The target is an AraC family transcriptional regulator from Eubacteriales, possibly just one domain of it.

Target sequence: MIYLELFLLDIIQSHSSVQTTPPVRHPGFFEDASPNRKKRLEPILQYMQFHICERLTLSTICEKFSLSRSSLQTLFHNEKGCGAMEYFSELKIQRAKDIIRDGNMNFTEIAYYLSYSSLPYFSRCFKKSTGMSPAKYASSVKGISQALKNAPARSAPVREA

Starting minibinder: SNYYLAQMTPKEFSRKKMKAFRLARQRQKAGMSMEEAFESIADEYQDKDPPLADVARDVANKM

A model of the two together, with the target as the first chain:
């Protein structure tokens, strides 16, 4: 039996930790280290994108890229302002936006497709990331989807057979 | 029974997972749980789309 409360508690504790990254406050040091950090970061971001519909753990990413947990978290805090798993959740929310625009899945299906444990948890993550519920976001983009369907000049689905 | 999962790229996995969810939606509307729906898809597609069946089984196992 999977307990949603235990899963949420782990996520909450991860997000409510005091920032533990090393103090990197020197502009010159920041400039010099930034390009090398970005080059290290790109393969990890590509890996996250390719595994977007899976449940990744910090350990799995650390093993894949031969990084300690602290090194991985420092890299993400310096470059993205959040932890690695928070950033992965952000990527899932951006993919959720794309799926909502397509209109092919309901919110429960989206949550499970992206390997969230439940719709309520997905909805909280979505609102935390976007400032609005999935339902509100879906309403805001519905007019855009209809406009695209009503402008077939750029579409080529028309076949004479 | 993870043969096709081991060969699949993450992009192919994502596409098959999306198809499995579309199929599962119809079964859910007919009264199945999502887990039961994915198990049903794995059984039905085992011979006619083994990669899809592998993905559906993987989804069900992780629920």
């Amino acid at each position: 039996m999977i307990y949603l409360e235990l899963f949420l508690l782990d996520i909450i504790q991860s997000h409510s930790s005091v920032q533990t990254t090393p103090p990197v406050r020197h502009p010159g040091f920041f400039e010099d280290a930034s390009p090398n950090r970005k080059k290290r970061l790109e393969p990890i971001l590509q890996y996250m994108q390719f595994h977007i519909c899976e449940r990744l753990t910090l350990s799995t990413i650390c093993e894949k890229f031969s990084l300690s947990r602290s090194s991985l978290q420092t890299l993400f805090h310096n470059e993205k302002g959040c932890g690695a798993m928070e950033y992965f959740s952000e990527l899932k929310i951006q993919r959720a936006k794309d799926i909502i625009r397509d209109g092919n899945m309901n919110f429960t299906e989206i949550a499970y497709y992206l390997s969230y444990s439940s719709l309520p948890y997905f909805s909280r993550c979505f609102k935390k990331s976007t400032g609005m519920s999935p339902a509100k976001y879906a309403s805001s983009v519905k007019g855009i989807s209809q406009a695209l369907k009503n402008a077939p000049a750029r579409s080529a689905p028309v076949r004479e057979a | 029974s993870n043969y096709y999962l081991a060969q699949m790229t993450p992009k192919e996995f994502s596409r098959k997972k999306m198809k499995a969810f579309r199929l599962a939606r119809q079964r859910q509307k007919a009264g199945m749980s999502m887990e039961e729906a994915f198990e049903s898809i794995a059984d039905e597609y085992q011979d006619k789309d083994p990669p899809l069946a592998d993905v559906a089984r993987d989804v069900a196992n992780k629920m």

Every structure and binding outcome here comes from prediction, and none was measured.

## Variant 1: Thr9Ser/Met18Phe

These mutations changed a binder loop residue and one in its first helix. Neither had identifiable partners, since the starting design had no reliable placement on the target.

The variant was predicted to bind better and became the current lead. Ser9 made no lasting contact, while Phe18 packed against the target's Asn104, Met105 and Tyr113. The rigid ring probably suited this partly hydrophobic patch, though its effect was not isolated.

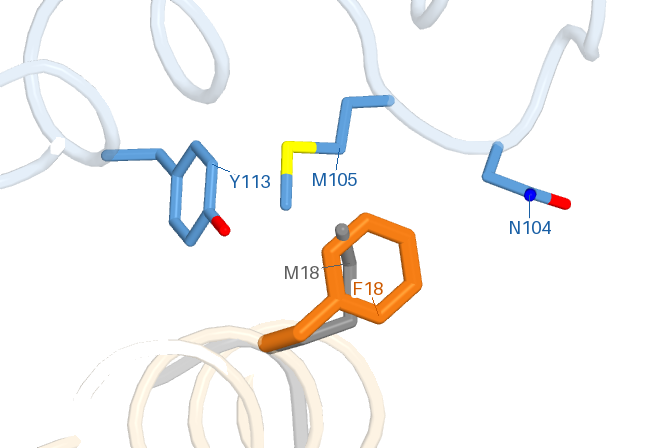
Met18Phe beside target Asn104, Met105 and Tyr113, with the old side chain gray (overlaid on the new pose), the new one orange and the target blue. Throughout, dashed lines are the polar contacts of just the one model drawn; a bond that most other predictions lack is treated as absent in the text.

## Variant 2: Lys17Gln/Arg25Val

In the first helix, Lys17 hydrogen-bonded to the target's Ser115 and the backbone of Cys53, Tyr112 and Tyr113. Arg25 bonded to the backbone of target Asn104 and formed a salt bridge with Glu109.

The modelled interaction got much weaker, and no dependable pose remained. Losing either long, positive side chain could have been responsible.

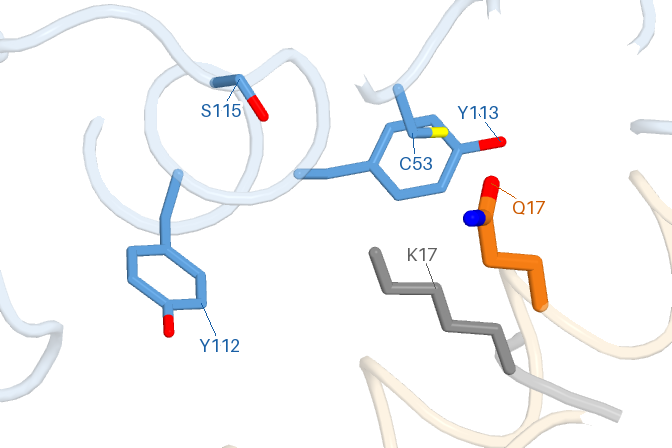
Lys17Gln with target Cys53, Tyr112, Tyr113 and Ser115.

## Variant 3: Pro10Leu/Phe21Trp

Also in the first helix, Pro10 rested on the target's Phe50 and His51, and Phe21 on Met105, Glu109, Tyr112 and Tyr113.

This pair was predicted to bind far worse, with no clear docking position. Tryptophan may have been too bulky, or leucine may have disturbed the start of the helix.

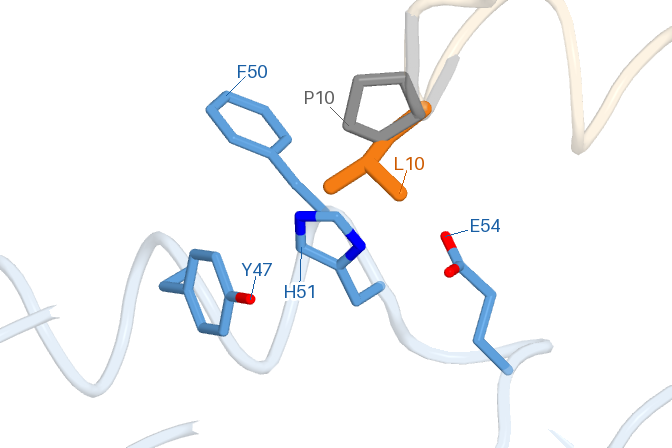
Pro10Leu overlaid on the earlier pose, near target Phe50 and His51.

## Variant 4: Pro10Leu/Lys62Ser

Pro10, which lay against target Phe50 and His51, was replaced again. Lys62, in the binder's third helix, only grazed the target's Arg55.

Again the modelled interaction weakened sharply and the pose became uncertain. Since Lys62 touched so little, suspicion fell on losing proline, whose compact ring suits the beginning of a helix.

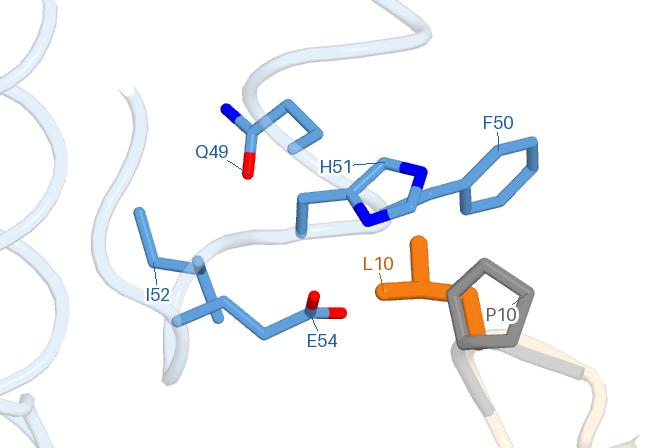
Pro10Leu overlaid on the earlier pose, near target Gln49, Phe50 and His51.

## Variant 5: Arg25His

This mutation removed the arginine that reached the target's Glu109 and Asn104 backbone.

The variant was predicted to bind worse and could not be placed reliably. Histidine is shorter and mostly uncharged, so it probably gave up those polar bonds without offering enough in return.

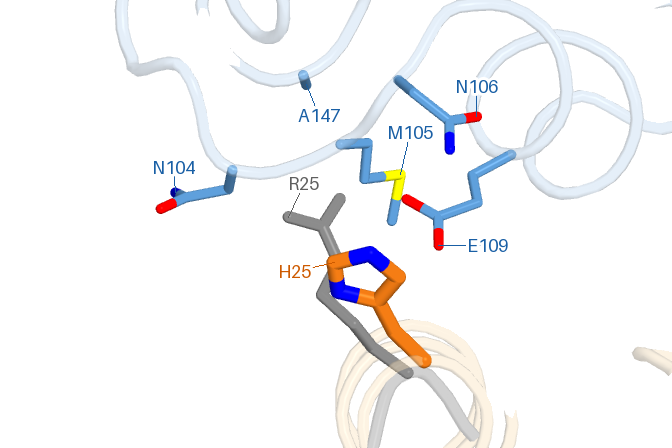
Arg25His overlaid on the earlier pose, near target Asn104, Met105 and Glu109.

## Variant 6: Arg25Phe

The same arginine, with its bonds to target Asn104 and Glu109, now gave way to a nonpolar ring.

The modelled interaction got much stronger, making this the current lead. The binder adopted a different pose, with Phe25 against the target's Met105, Glu109 and Tyr112. A broad hydrophobic face apparently served better here than a salt bridge, which competes with water.

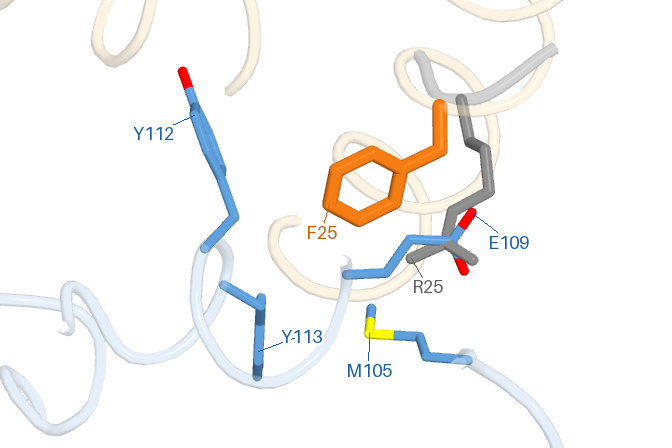
Arg25Phe with target Met105, Glu109 and Tyr112, the old binder overlaid on the new pose.

## Variant 7: Lys17Asp/Phe21Leu

In the new pose, Lys17 touched the target's Cys53 and formed a salt bridge with Glu54. Phe21 lay on target Tyr112 and Tyr113.

Predicted binding was far worse, and the binder had no settled position. Aspartate would be expected to repel Glu54, while leucine offers the tyrosines no aromatic face. Either might have sufficed.

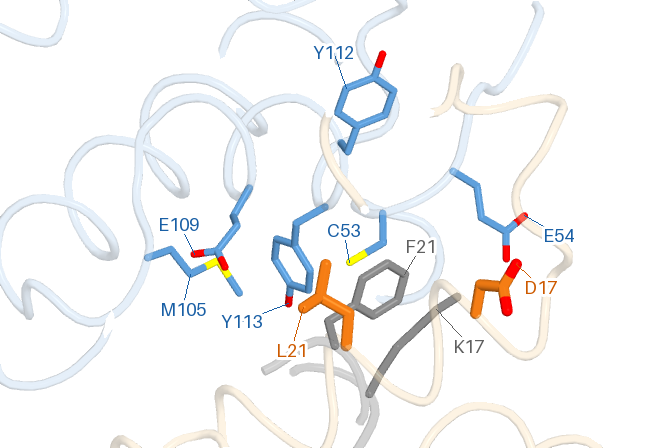
Lys17Asp/Phe21Leu with target Cys53, Glu54, Tyr112 and Tyr113.

## Variant 8: Phe13Met/Arg22Pro

Along the first helix, Phe13 packed against the target's Phe50, and Arg22 against Asn104.

The result was a much weaker modelled interaction. Met13 still reached Phe50 and Pro22 touched target Met105, but the pose shifted. Binder Pro10 picked up target Gln46, while binder Phe18 gained Asp102 and lost Tyr113. A mid-helix proline breaks backbone hydrogen bonding, making it a plausible culprit.

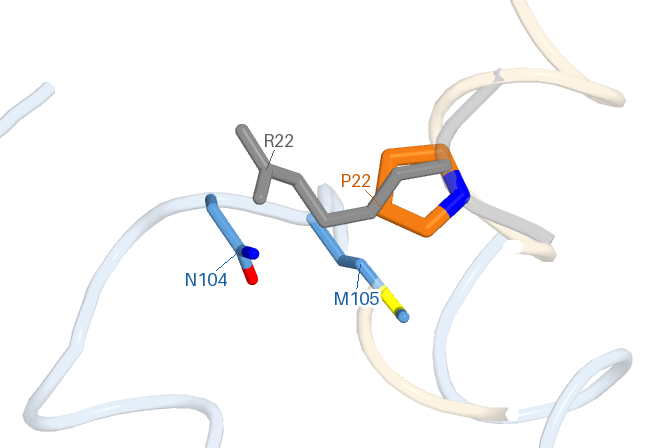
Arg22Pro with target Asn104 and Met105.

## Variant 9: Phe18Met/Ala30Gln

Phe18 sat among the target's Ile99, Asn104, Met105 and Tyr113. Ala30, further along the same helix, had no regular partner.

This variant was predicted to bind far worse. Gln30 found no partner either, and in a shifted pose Met18 kept Ile99, Met105 and Tyr113 but lost Asn104. Flexible methionine probably filled the site less well than the ring.

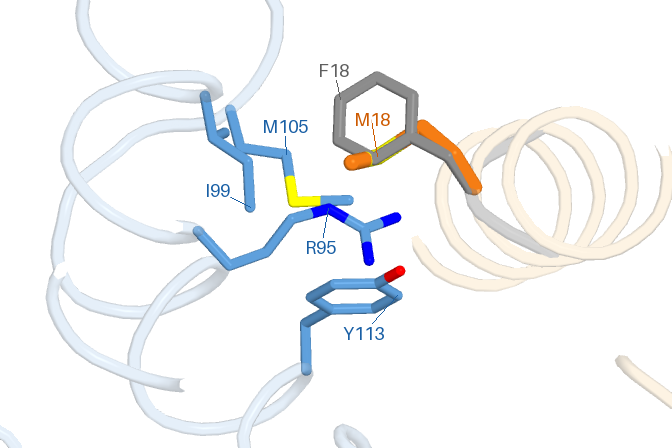
Phe18Met with target Ile99, Met105 and Tyr113, the old binder overlaid on the new pose.

## Variant 10: Arg22Ile

Arg22, which leaned on the target's Asn104, was changed on its own.

The modelled interaction got much weaker. The pose shifted and Ile22 touched both Asn104 and Met105, so the contacts alone did not explain the drop. Like proline, isoleucine may have lacked the reach and polar tip this target loop favored.

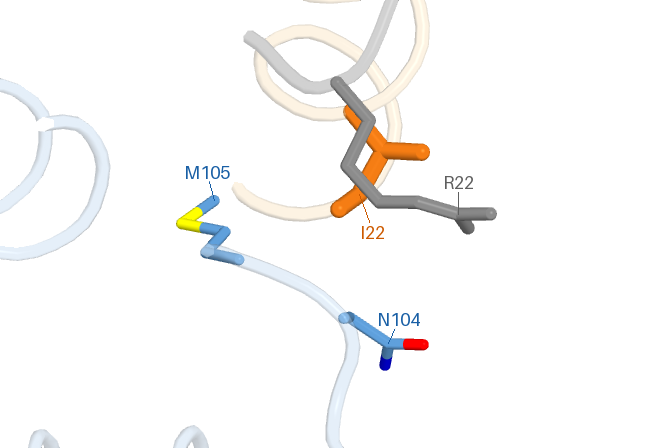
Arg22Ile with target Asn104 and Met105.

## Variant 11: Phe18Leu/Phe21Met

Both rings became nonaromatic side chains. Phe18 had contacted the target's Ile99, Asn104, Met105 and Tyr113, and Phe21 its Tyr112 and Tyr113.

The variant was predicted to bind much worse and lacked a credible pose. Both replacements were hydrophobic, suggesting that ring shape mattered at one or both positions.

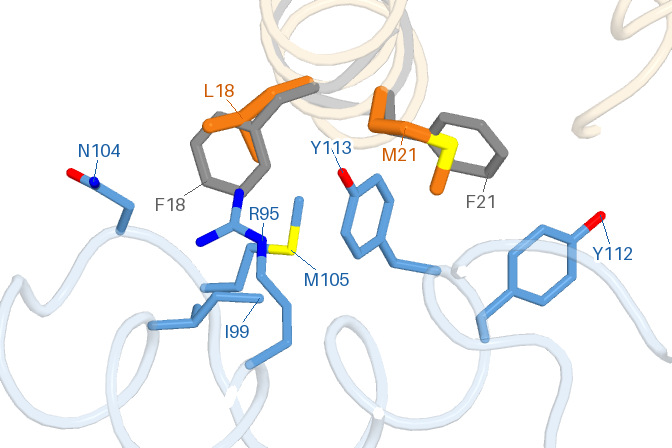
Phe18Leu/Phe21Met overlaid on the earlier pose, near target Ile99, Met105, Tyr112 and Tyr113.

## Variant 12: Phe25Tyr/Lys29Asn

Phe25 covered the target's Met105, Glu109 and Tyr112. One helical turn later, Lys29 formed a salt bridge with that same glutamate.

Modelled binding fell steeply, leaving no trustworthy pose. Asparagine could not supply the charge, and tyrosine's hydroxyl may have fitted poorly, but the two effects could not be separated.

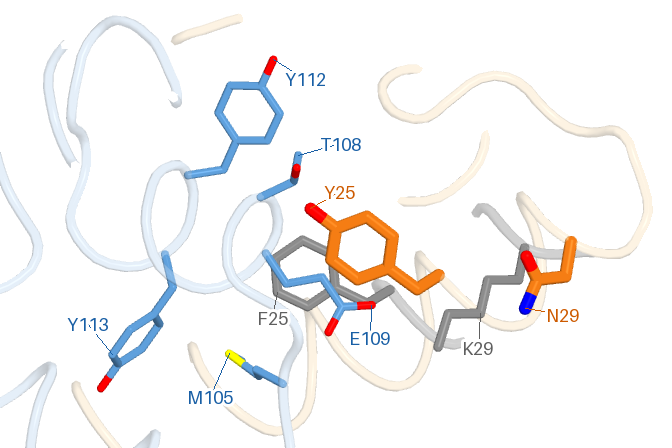
Phe25Tyr/Lys29Asn with target Met105, Glu109 and Tyr112.

## Variant 13: Ser14Glu

Ser14, in the first helix, only brushed the target's Tyr113.

The variant was predicted to bind better and took over as the current lead. Glu14 packed against target Ile52 and Arg95, formed a salt bridge with Arg95 and hydrogen-bonded to Tyr113. As the pose shifted, binder Pro10 gained target Gln46 and Gln49, and Phe18's backbone bonded to Tyr113. The longer, acidic side chain evidently reached a positive charge that serine could not.

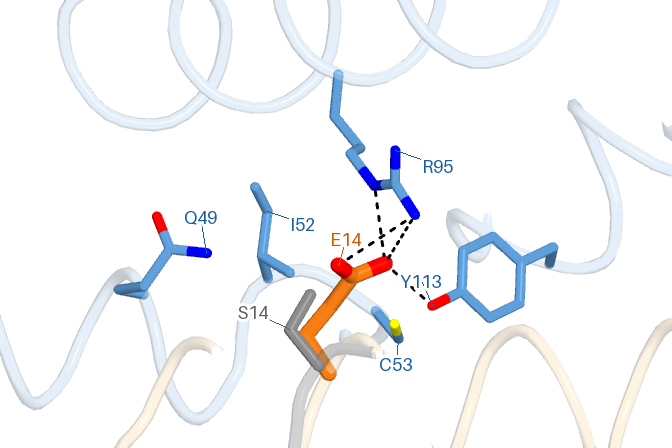
Ser14Glu with target Ile52, Arg95 and Tyr113, the old binder overlaid on the new pose.

## Variant 14: Leu5Ile/Asp54Glu

Neither Leu5, in the binder's opening loop, nor Asp54, in its third helix, touched the target consistently.

The modelled interaction got stronger, and this became the current lead. Ile5 now packed against the target's Phe50, while the binder's Glu54 stayed out of contact. The added hydrophobic packing may explain the gain, though glutamate could also have steadied its helix.

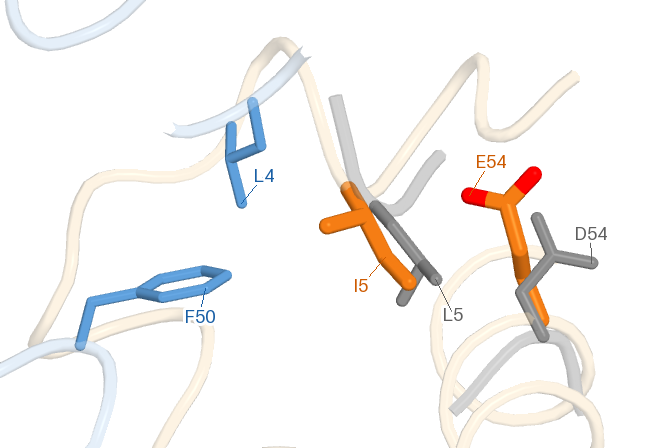
Leu5Ile/Asp54Glu with target Leu4 and Phe50.

## Variant 15: Ala6Phe/Phe25Leu

Ala6, in the opening loop, had no steady partner, whereas Phe25 lay across the target's Met105, Glu109 and Tyr112.

The pair was predicted to bind worse. Phe6 made no lasting contact, and Leu25 kept Glu109 and Tyr112 but lost Met105. The smaller side chain probably could not span the patch.

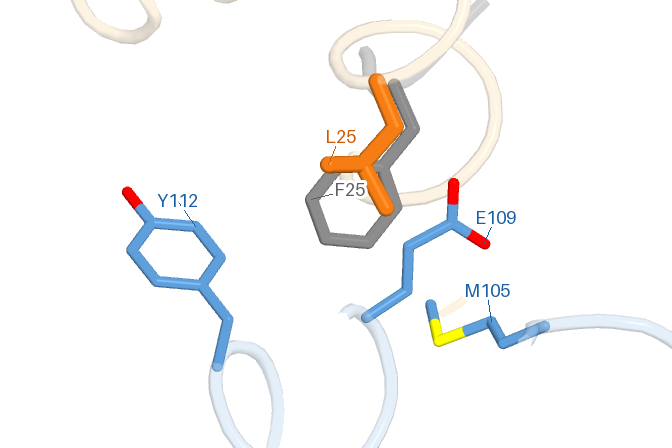
Phe25Leu with target Met105, Glu109 and Tyr112.

## Variant 16: Ser1Gly/Tyr3Leu

Ser1 and Tyr3, at the binder's N-terminus, had no persistent contact with the target.

Predicted binding was essentially unchanged, and the current lead was kept. The replacements made no steady contact either, suggesting that these positions lay outside the interface.

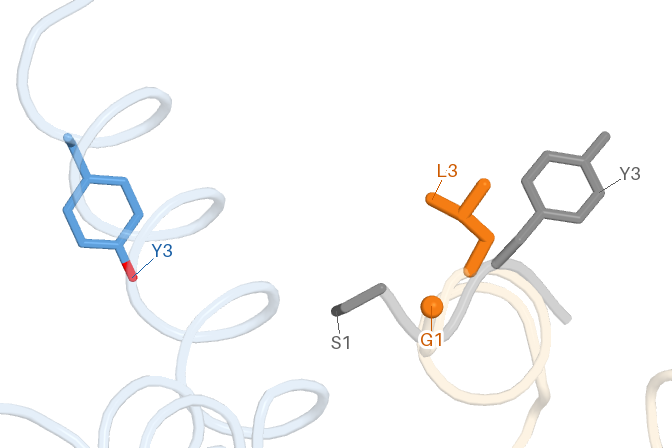
Ser1Gly/Tyr3Leu in the binder, with the target's own Tyr3.

## Variant 17: Phe21Lys

This mutation replaced the ring resting on the target's Tyr112 and Tyr113.

The modelled interaction became far weaker, with no well-defined pose. A flexible, charged side chain was probably a poor match for that aromatic surface. Every variant that replaced Phe21 had fared badly, but only this one isolated the position.

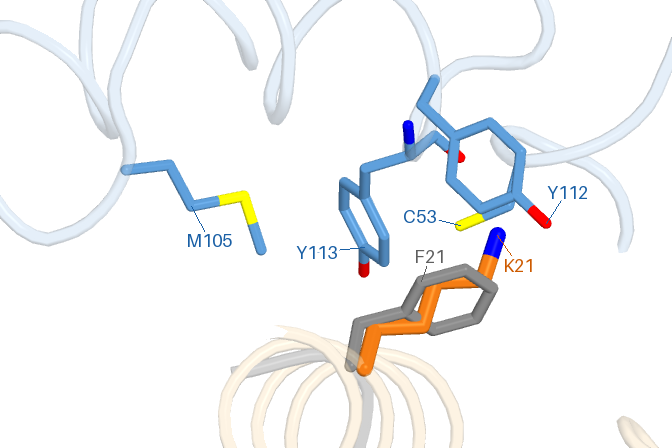
Phe21Lys overlaid on the earlier pose, near target Tyr112 and Tyr113.

## The final design

Variant 14 was the best overall, carrying Leu5Ile, Thr9Ser, Ser14Glu, Met18Phe, Arg25Phe and Asp54Glu. It was predicted to bind far better than the starting design, with a confidently modelled interface.

Final sequence: SNYYIAQMSPKEFERKKFKAFRLAFQRQKAGMSMEEAFESIADEYQDKDPPLAEVARDVANKM

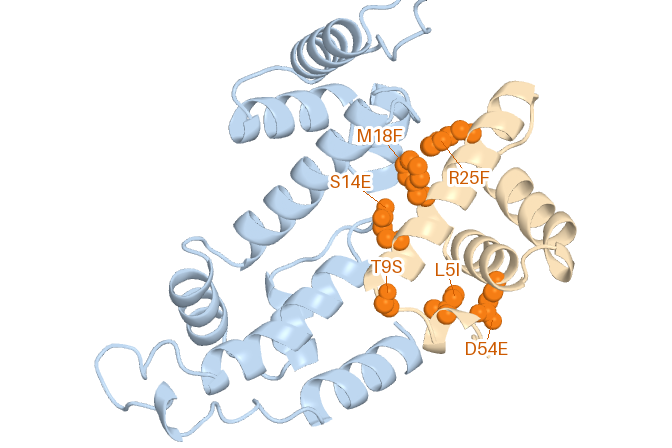
The final complex, with the target pale blue, the binder pale orange and side chains that differ from the start as orange spheres.

## What this target wants

The predictions favor a binder helix with phenylalanines at positions 18, 21 and 25, covering the target's Ile99, Met105, Tyr112 and Tyr113. Met34, from the binder's second helix, adds packing on Tyr112. At the other end of the interface, the binder's nonpolar Ile5, Pro10 and Phe13 gather on target Phe50.

Around that core, the models favor long, charged side chains. Binder Glu14 pairs with target Arg95, Lys17 with target Glu54, and Lys29 with target Glu109, while Arg22 hydrogen-bonds to the backbone of target Asn104. Support is firmest for Glu14, Phe21, Arg22 and Phe25, each tested through a single mutation.

The predictions argue against replacing the three central rings, even with other hydrophobic or aromatic residues. They also disfavor losing Pro10, removing the positive charges at 17 and 29, and putting isoleucine or proline at 22, although most of those changes were tested only in pairs.